# Side-chain replacements in a minibinder against a STAS domain-containing protein

The target was a STAS domain-containing protein from Actinomycetota.

Target sequence: MSCATPPPSPTRRRRPERPGDDHPHHMMTLTTAQRDGWHWVTVDGELHQDSAAQLQRRLDELARHGHTSVVLDLRPTAKLDFDALVALVLARTRLKREGGELLLRCPSTDVSKLLELTGLTDLLDVLDDCQPA

Starting binder sequence: QNSKEEEKALEHLVKELRFFMEQFKKISKRDEDDDEEKSEELKELRKEFQKFLKLMVELAEEFPDDYADEFLKKFLR

Co-folded model of the target and the binder:
Amino acid sequence: MSCATPPPSPTRRRRPERPGDDHPHHMMTLTTAQRDGWHWVTVDGELHQDSAAQLQRRLDELARHGHTSVVLDLRPTAKLDFDALVALVLARTRLKREGGELLLRCPSTDVSKLLELTGLTDLLDVLDDCQPA
Amino acid sequence: QNSKEEEKALEHLVKELRFFMEQFKKISKRDEDDDEEKSEELKELRKEFQKFLKLMVELAEEFPDDYADEFLKKFLR
């Protein structure tokens, strides 16, 4: 019963952090959890050139520690640009070489349009459901 | 090993990938143009891009060392 209700997002406070910090959108937060042999990586924020590099380093680290079955949860991903998509294709290739898998979950409408625009839905494994983790 | 040839090949791949990025951006911004012409251009661009990506994947599989890691470092900085 509690599996369908994620806890409230207490880290999503609207409180201003600091008066001098005017670029909160440059930050991307990665949250990871292990479940049933899968490593769930939640991408909260924007995936563009700099933050895609951060994600790629996290996926590399997971693979080097034998965590090659990964679900990338894109539900809270506000934006995902072309650089990030290419990085995901290559990360999937690496994980598959190690016997693993990279699954994309719950892409937003904008992300889905980018996948269709580029034709990458054929090269990435996208889960259409938004099931509770 | 062949780090010098690898580096040249990686820079070439990054340049081609950025070329595809720019082409997709251009087509994406043409909202009000002829939809039929845009659809044909997009089909051709997507076909070439998928060919390029499959080549990149094959190269990453042929170079089992750090080829994909080095490519991503150069592409994503």
């Amino acid at each position: 019963m509690s599996c369908a209700t994620p806890p409230p997002s207490p880290t999503r406070r609207r409180r201003p952090e600091r008066p001098g910090d005017d670029h909160p959108h440059h930050m991307m937060t990665l949250t990871t959890a292990q479940r049933d042999g899968w490593h769930w990586v939640t991408v909260d924020g924007e995936l563009h050139q700099d933050s895609a590099a951060q994600l790629q380093r996290r996926l590399d680290e997971l693979a080097r520690h034998g965590h090659t079955s990964v679900v990338l949860d894109l539900r809270p991903t506000a934006k995902l640009d072309f650089d990030a998509l290419v990085a995901l294709v290559l990360a999937r290739t690496r994980l598959k070489r190690e016997g693993g898998e990279l699954l994309l979950r719950c892409p937003s409408t904008d992300v889905s349009k980018l996948l269709e625009l580029t034709g990458l839905t054929d090269l990435l494994d996208v889960l259409d459901d938004c099931q509770p983790a | 090993q062949n780090s010098k040839e690898e580096e040249k090949a990686l820079e070439h791949l990054v340049k081609e990938l950025r070329f595809f990025m720019e082409q997709f951006k251009k087509i994406s911004k043409r909202d009000e143009d002829d939809d039929e012409e845009k659809s044909e251009e997009l089909k051709e661009l997507r076909k070439e891009f998928q060919k390029f990506l499959k080549l990149m994947v094959e190269l990453a599989e042929e170079f089992p060392d750090d080829y994909a890691d080095e490519f991503l470092k150069k592409f994503l900085r």

All structures and binding effects were predicted from computer models, and none was measured.

## Trial 1. Phe49Trp and Phe75Met

The predicted effect of Phe49Trp and Phe75Met on target engagement was negligible. In binder helix 2, Trp49 kept contact with target Phe82 and Thr118 but lost Leu120. In helix 3, Met75 kept target Asp83 but lost Val86. Both side chains remained hydrophobic, which may explain the tolerance. The starting design remained the parent.

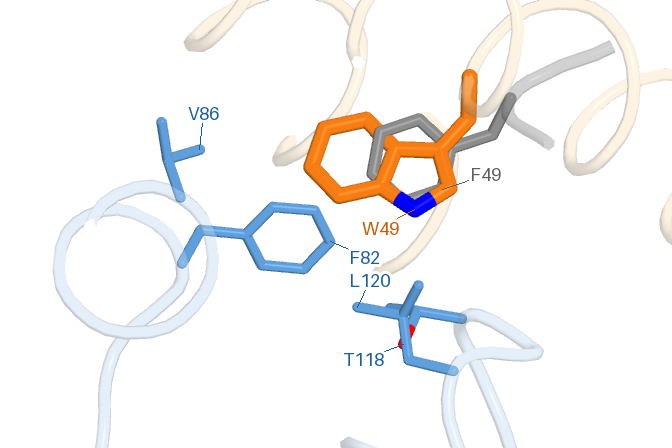
Phe49Trp near target Phe82, Val86, Thr118 and Leu120, with the old side chain gray, the new one orange and target residues blue. Dashes in these pictures mark polar contacts in a single prediction; some don't hold up in repeat predictions, and the text doesn't count them.

## Trial 2. Arg46Lys and Phe75His

With Arg46Lys and Phe75His, predicted binding weakened, and the pair was discarded. In the parent, Arg46 of helix 2 hydrogen-bonded to the backbone of target Glu116 and Leu117. Lysine offers fewer hydrogen-bond donors, and histidine is more polar than phenylalanine, but the variant could not be placed reliably, leaving the cause open.

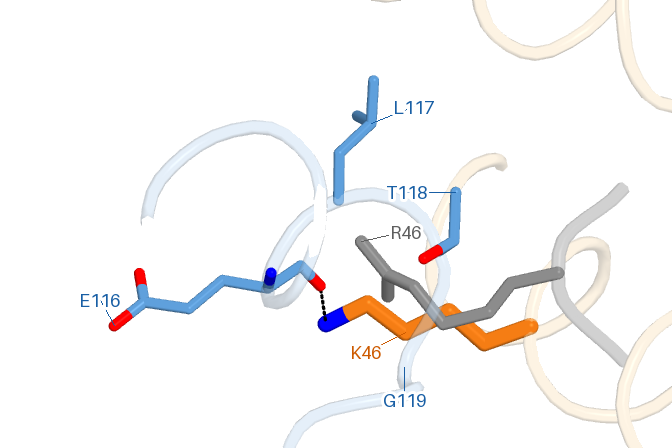
Arg46Lys near target Glu116, Leu117, Thr118 and Gly119.

## Trial 3. Pro64Asp and Leu76Phe

For Pro64Asp and Leu76Phe, the computed binding verdict was neutral. The binder loop lost the backbone hydrogen bond from position 64 to target Arg97. In helix 3, Phe76 exchanged target Ala52 and Ala53 for Gln49 while keeping Asp83. The parent was retained.

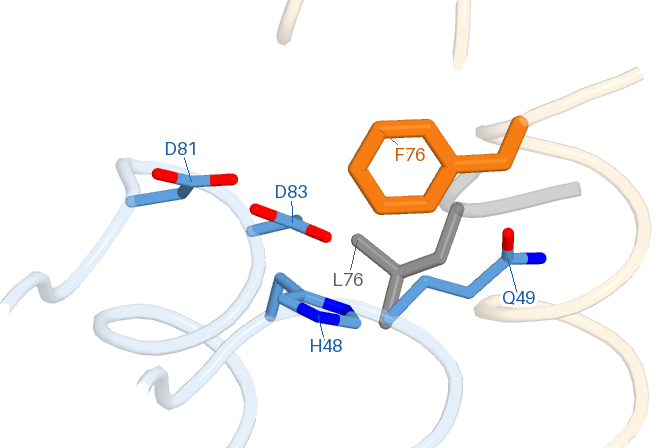
Leu76Phe near target His48, Gln49, Asp81 and Asp83, with the parent overlaid on the new pose.

## Trial 4. Arg46Lys and Phe75Tyr

Arg46Lys with Phe75Tyr left predicted engagement comparable to the parent's, and neither was adopted. Lys46 retained one backbone hydrogen bond, to target Glu116. Tyr75 preserved the packing on target Asp83 and Val86 and added a hydrogen bond to Asp83. This variant differed from that of trial 2 only at position 75, suggesting that a large ring suited the site better than histidine.

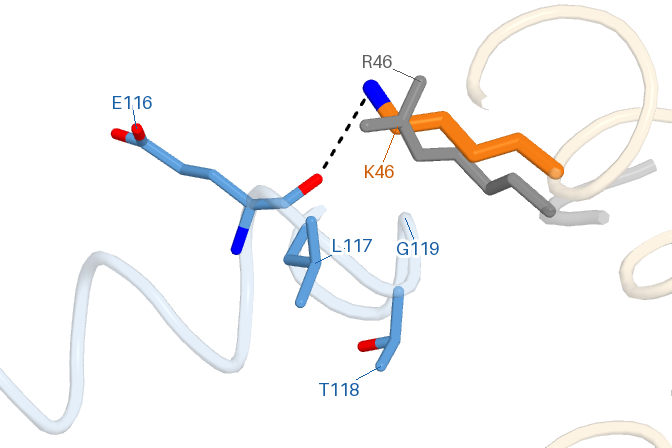
Arg46Lys beside target residues Glu116 to Gly119.

## Trial 5. Arg18Val and Phe24Tyr

With Arg18Val and Phe24Tyr, both in helix 1, modelled binding declined, and the parent stood. Arg18 had only grazed target Gln49 and Asp83, whereas Phe24 had rested against target Phe82, Leu117 and Thr118. A hydroxyl may be unwelcome on that largely nonpolar surface, although no dependable pose emerged and the replacements were not separated.

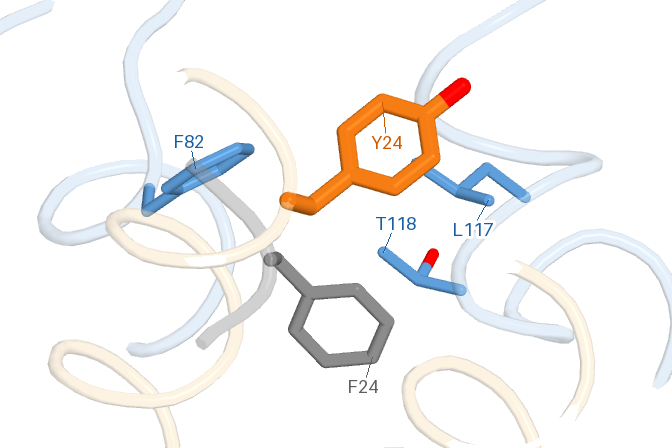
Phe24Tyr near target Phe82, Leu117 and Thr118.

## Trial 6. Phe63Leu

The computed verdict on Phe63Leu was neutral, and it was not kept. Phe63, in the loop before helix 3, had brushed target Arg97, and leucine made no persistent contact. The ring apparently contributed little to the interface.

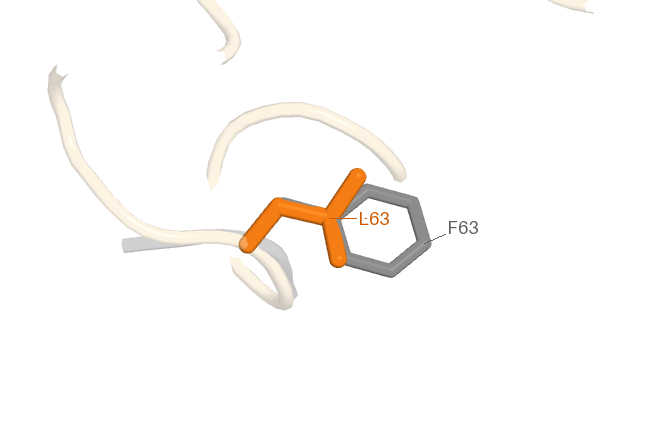
Phe63Leu, with the parent overlaid on the new pose and no target residue close enough to draw.

## Trial 7. Leu53Arg and Phe75Tyr

Leu53Arg with Phe75Tyr sharply reduced predicted engagement, and the pair was dropped. Leu53, in helix 2, had packed against target Leu120 and Leu123, and the variant had no reliable pose. Because Tyr75 had been tolerated in trial 4, the likelier cause was a charge introduced among these leucines.

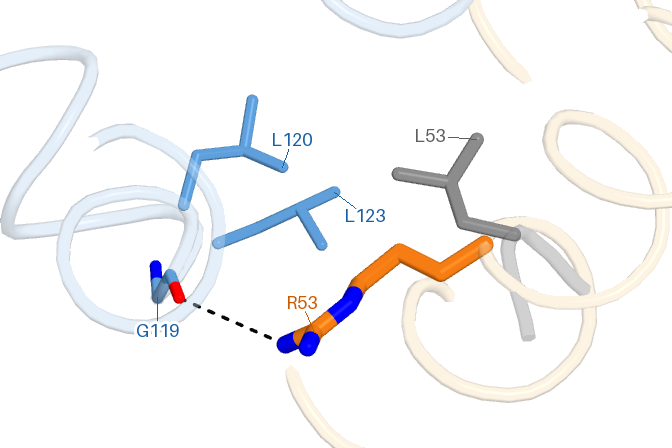
Leu53Arg near target Gly119, Leu120 and Leu123.

## Trial 8. Ser28Asp and Ala68Tyr

With Ser28Asp and Ala68Tyr, predicted binding improved, and this variant became the parent. In helix 1, Asp28 packed against target Leu117, which serine had scarcely reached. In helix 3, Ala68 had made no lasting contact, whereas Tyr68 lay against target Leu90 and Arg94 and hydrogen-bonded to the Leu90 backbone. Both replacements plausibly extended the interface, but their contributions were not isolated.

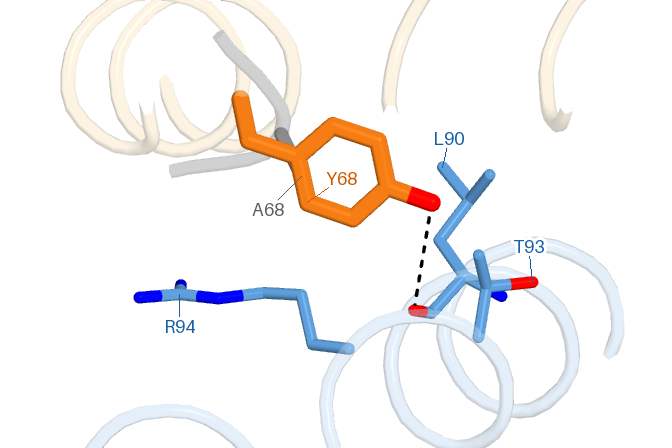
Ala68Tyr near target Leu90, Thr93 and Arg94.

## Trial 9. Asp69Gln and Leu76Tyr

For Asp69Gln and Leu76Tyr, the computed verdict was neutral, so the parent was unchanged. In helix 3, Gln69 removed a like-charge approach to target Asp60 but also a salt bridge with target Arg94, which binder Asp65 took up. Tyr76 gained target Gln56 while losing Asp83, Ala87 and a backbone hydrogen bond to Gln49. Gains and losses may have cancelled.

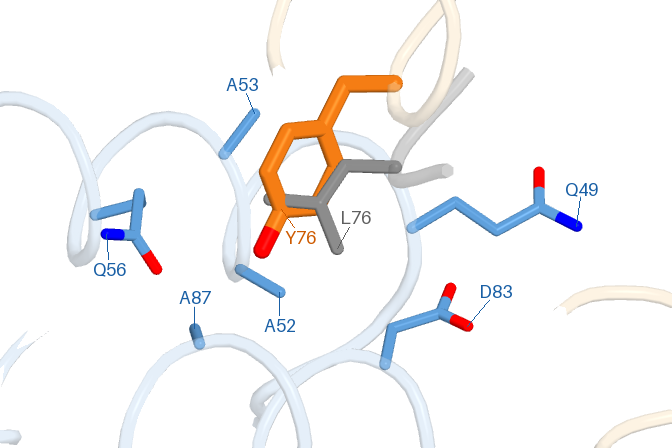
Leu76Tyr near target Gln49, Ala52, Ala53, Gln56, Asp83 and Ala87.

## Trial 10. Asp28Trp

Asp28Trp reduced predicted engagement and was not adopted. The indole kept contact with target Leu117 and also reached Lys113, but a salt bridge between binder Arg18 and target Asp83 disappeared. The bulky ring may have disturbed the seating of helix 1, outweighing the added contact.

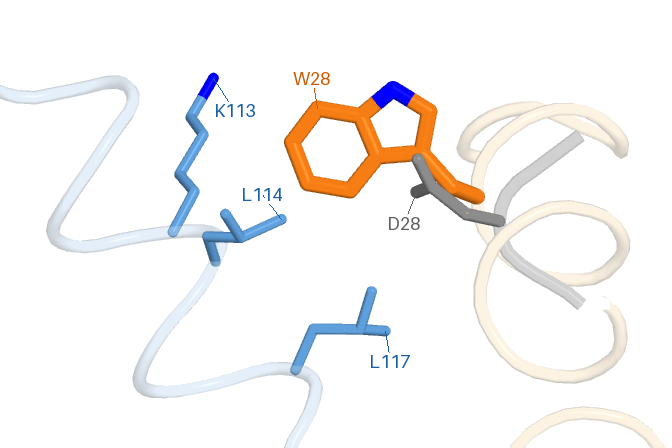
Asp28Trp near target Lys113, Leu114 and Leu117.

## Trial 11. Asp69Tyr

With Asp69Tyr, modelled binding held steady, and the parent was retained. Tyr69 packed against target Asp60 and hydrogen-bonded to it, but gave up the salt bridge with target Arg94. Relief of repulsion appeared to be offset by loss of that attraction.

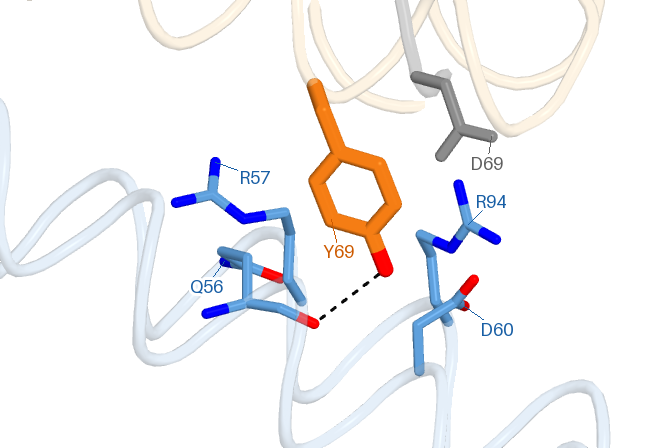
Asp69Tyr near target Gln56, Arg57, Asp60 and Arg94.

## Trial 12. Phe75Leu and Leu76Gln

The computed verdict on Phe75Leu and Leu76Gln was neutral, and neither was kept. Leu75 lost target Val86, which binder Met56 now touched. Gln76 left the target's alanine-rich patch to contact Gln49 and hydrogen-bond to Asp50. Binder Leu72 picked up target Ala53 and Ala87, so neighbours may have compensated.

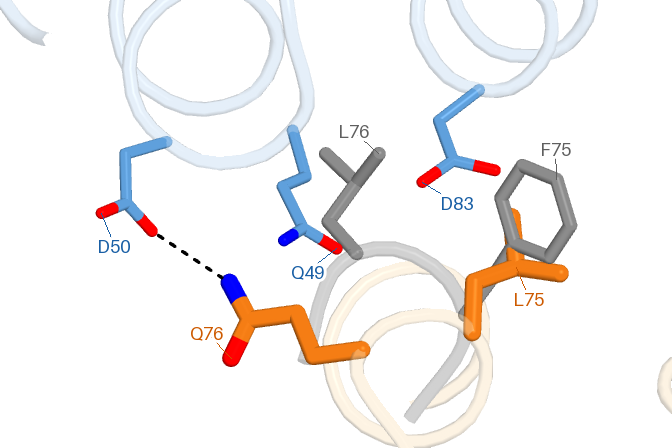
Leu76Gln and Phe75Leu near target Gln49, Asp50 and Asp83, with the parent overlaid on the new pose.

## Trial 13. Phe71Glu

Phe71Glu lowered predicted engagement and was discarded. Phe71, in helix 3, had packed against target Leu90, whereas glutamate made no stable contact. The binder shifted, and its Tyr68 lost target Leu90 and Arg94. The ring probably helped hold helix 3 against this nonpolar surface, a role poorly suited to a carboxylate.

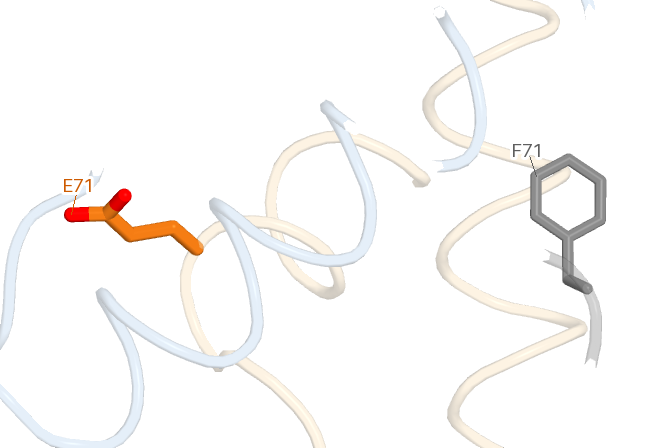
Phe71Glu, with the parent overlaid on the new pose and no target residue close enough to draw.

## Trial 14. Gln50Met and Val57Met

With Gln50Met and Val57Met, both in helix 2, predicted binding strengthened, giving a new parent. Met50 traded a hydrogen bond to the target Gly119 backbone for packing on Leu123. Met57 reached target Val89 and Leu123, where valine had touched Thr93. Long, flexible nonpolar side chains plausibly suited this patch, although neither was tested alone.

Binder Ala60, Glu61 and Phe63 also gained backbone hydrogen bonds with target Arg94 or Arg97. Binder Tyr68 lost its hydrogen bond to target Leu90, and binder Asp69 lost its salt bridge with target Arg94.

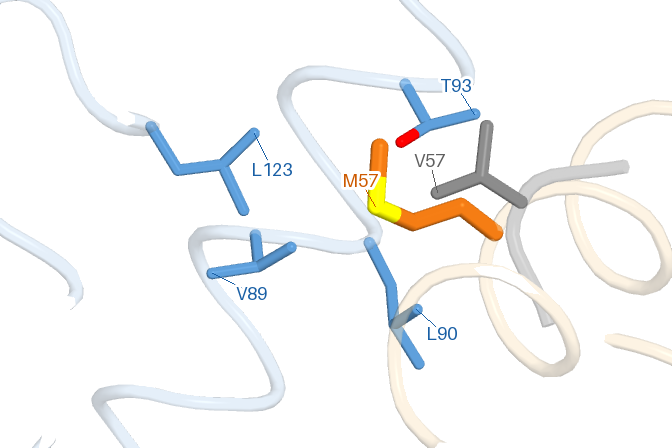
Val57Met near target Val89, Leu90, Thr93 and Leu123.

## Trial 15. Leu42Asn and Asp69Glu

For Leu42Asn and Asp69Glu, the computed verdict was strongly unfavorable, and the parent stood. Asparagine replaced a helix 2 leucine that had packed against target Leu117, while glutamate preserved the negative charge near target Asp60. Either could have contributed, and the variant's placement was too uncertain to distinguish them.

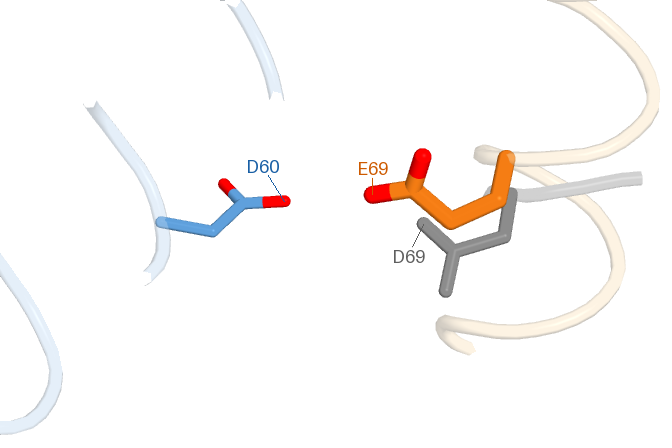
Asp69Glu near target Asp60, with the variant overlaid on the parent's pose.

## Trial 16. Leu76Val

Leu76Val reduced predicted engagement and was not carried forward. Valine kept target Ala52 and Ala53 but lost Gln49, Asp83 and Ala87, and the backbone hydrogen bonds gained in trial 14 disappeared. Phenylalanine, tyrosine and glutamine had been tolerated here in paired replacements, suggesting that valine was too short or that its β-branching suited the helix poorly.

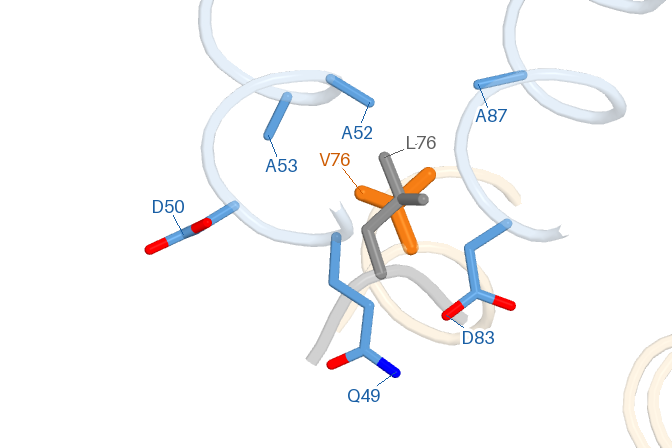
Leu76Val near target Gln49, Ala52, Ala53, Asp83 and Ala87.

## Trial 17. Phe49Tyr and Arg77Ala

With Phe49Tyr and Arg77Ala, modelled binding weakened greatly, and both were dropped. Tyr49 kept target Leu120 but lost Phe82 and Thr118, and binder Leu53 lost target Leu120. The binder's C-terminal residue only skimmed target Gln49 before and after. Since the larger tryptophan had been tolerated at position 49, a hydroxyl in nonpolar surroundings was a plausible cause, though it was not isolated.

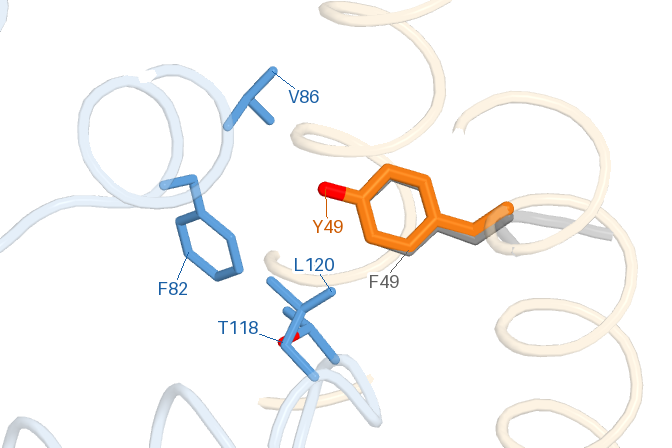
Phe49Tyr near target Phe82, Val86, Thr118 and Leu120.

## Trial 18. Asp69Gln

The computed verdict on Asp69Gln alone was favorable, and it was adopted. The neutral amide hydrogen-bonded to target Asp60, replacing a like-charge approach. Binder Phe20 gained target Phe82, and binder Phe49 and Leu53 gained target Val86, while binder Tyr68 and Phe71 lost target Leu90. Unlike the parent in trials 9 and 11, this one had no salt bridge at position 69 to forfeit, which may explain the different outcome.

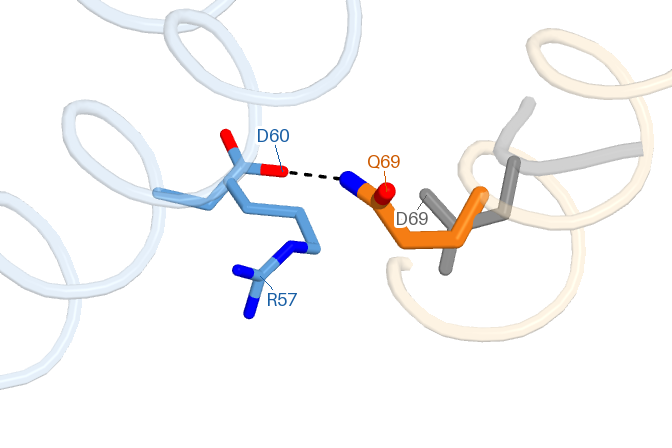
Asp69Gln near target Arg57 and Asp60.

## Final design and target preferences

The best design came from trial 18 and carried Ser28Asp, Gln50Met, Val57Met, Ala68Tyr and Asp69Gln. Its interface was modelled with confidence, and its predicted binding was far better than that of the starting design.

Final binder sequence: QNSKEEEKALEHLVKELRFFMEQFKKIDKRDEDDDEEKSEELKELRKEFMKFLKLMMELAEEFPDDYYQEFLKKFLR

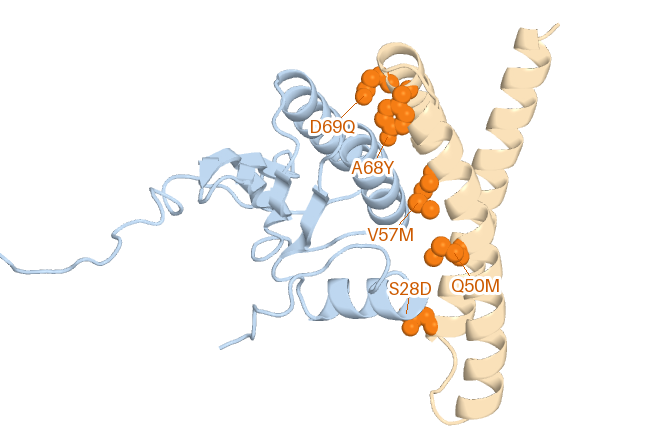
The final complex, with the target pale blue, the binder pale orange and side chains that differ from the start as orange spheres.

The predictions favored a hydrophobic centre. Binder Leu17, Phe20, Met21, Phe24, Leu42, Phe49, Leu53 and Phe75 covered the target surface formed by Phe82, Val86, Leu117, Thr118 and Leu120. Binder Met56 and Met57 extended this packing to target Leu90 and Val89. Met50 arrived together with Met57 but kept no clear contact in the final model.

Around this centre, the models favored polar groups matched to the target. Binder Arg46 bonded to the backbone of target Glu116 and Leu117, and binder Arg18 paired with target Asp83. Target Arg94 and Arg97 engaged binder Asp65 and the backbone at the end of helix 2. Binder Tyr68 hydrogen-bonded to target Gln56, and a neutral donor at binder position 69 suited target Asp60 once no salt bridge was at stake.

The predictions argued against tryptophan at binder position 28, glutamate at 71 and valine at 76. Less directly, because the evidence came from paired replacements, they disfavored histidine at 75 and polar or charged groups at 24, 42, 49 and 53, where the binder met the target's nonpolar surface.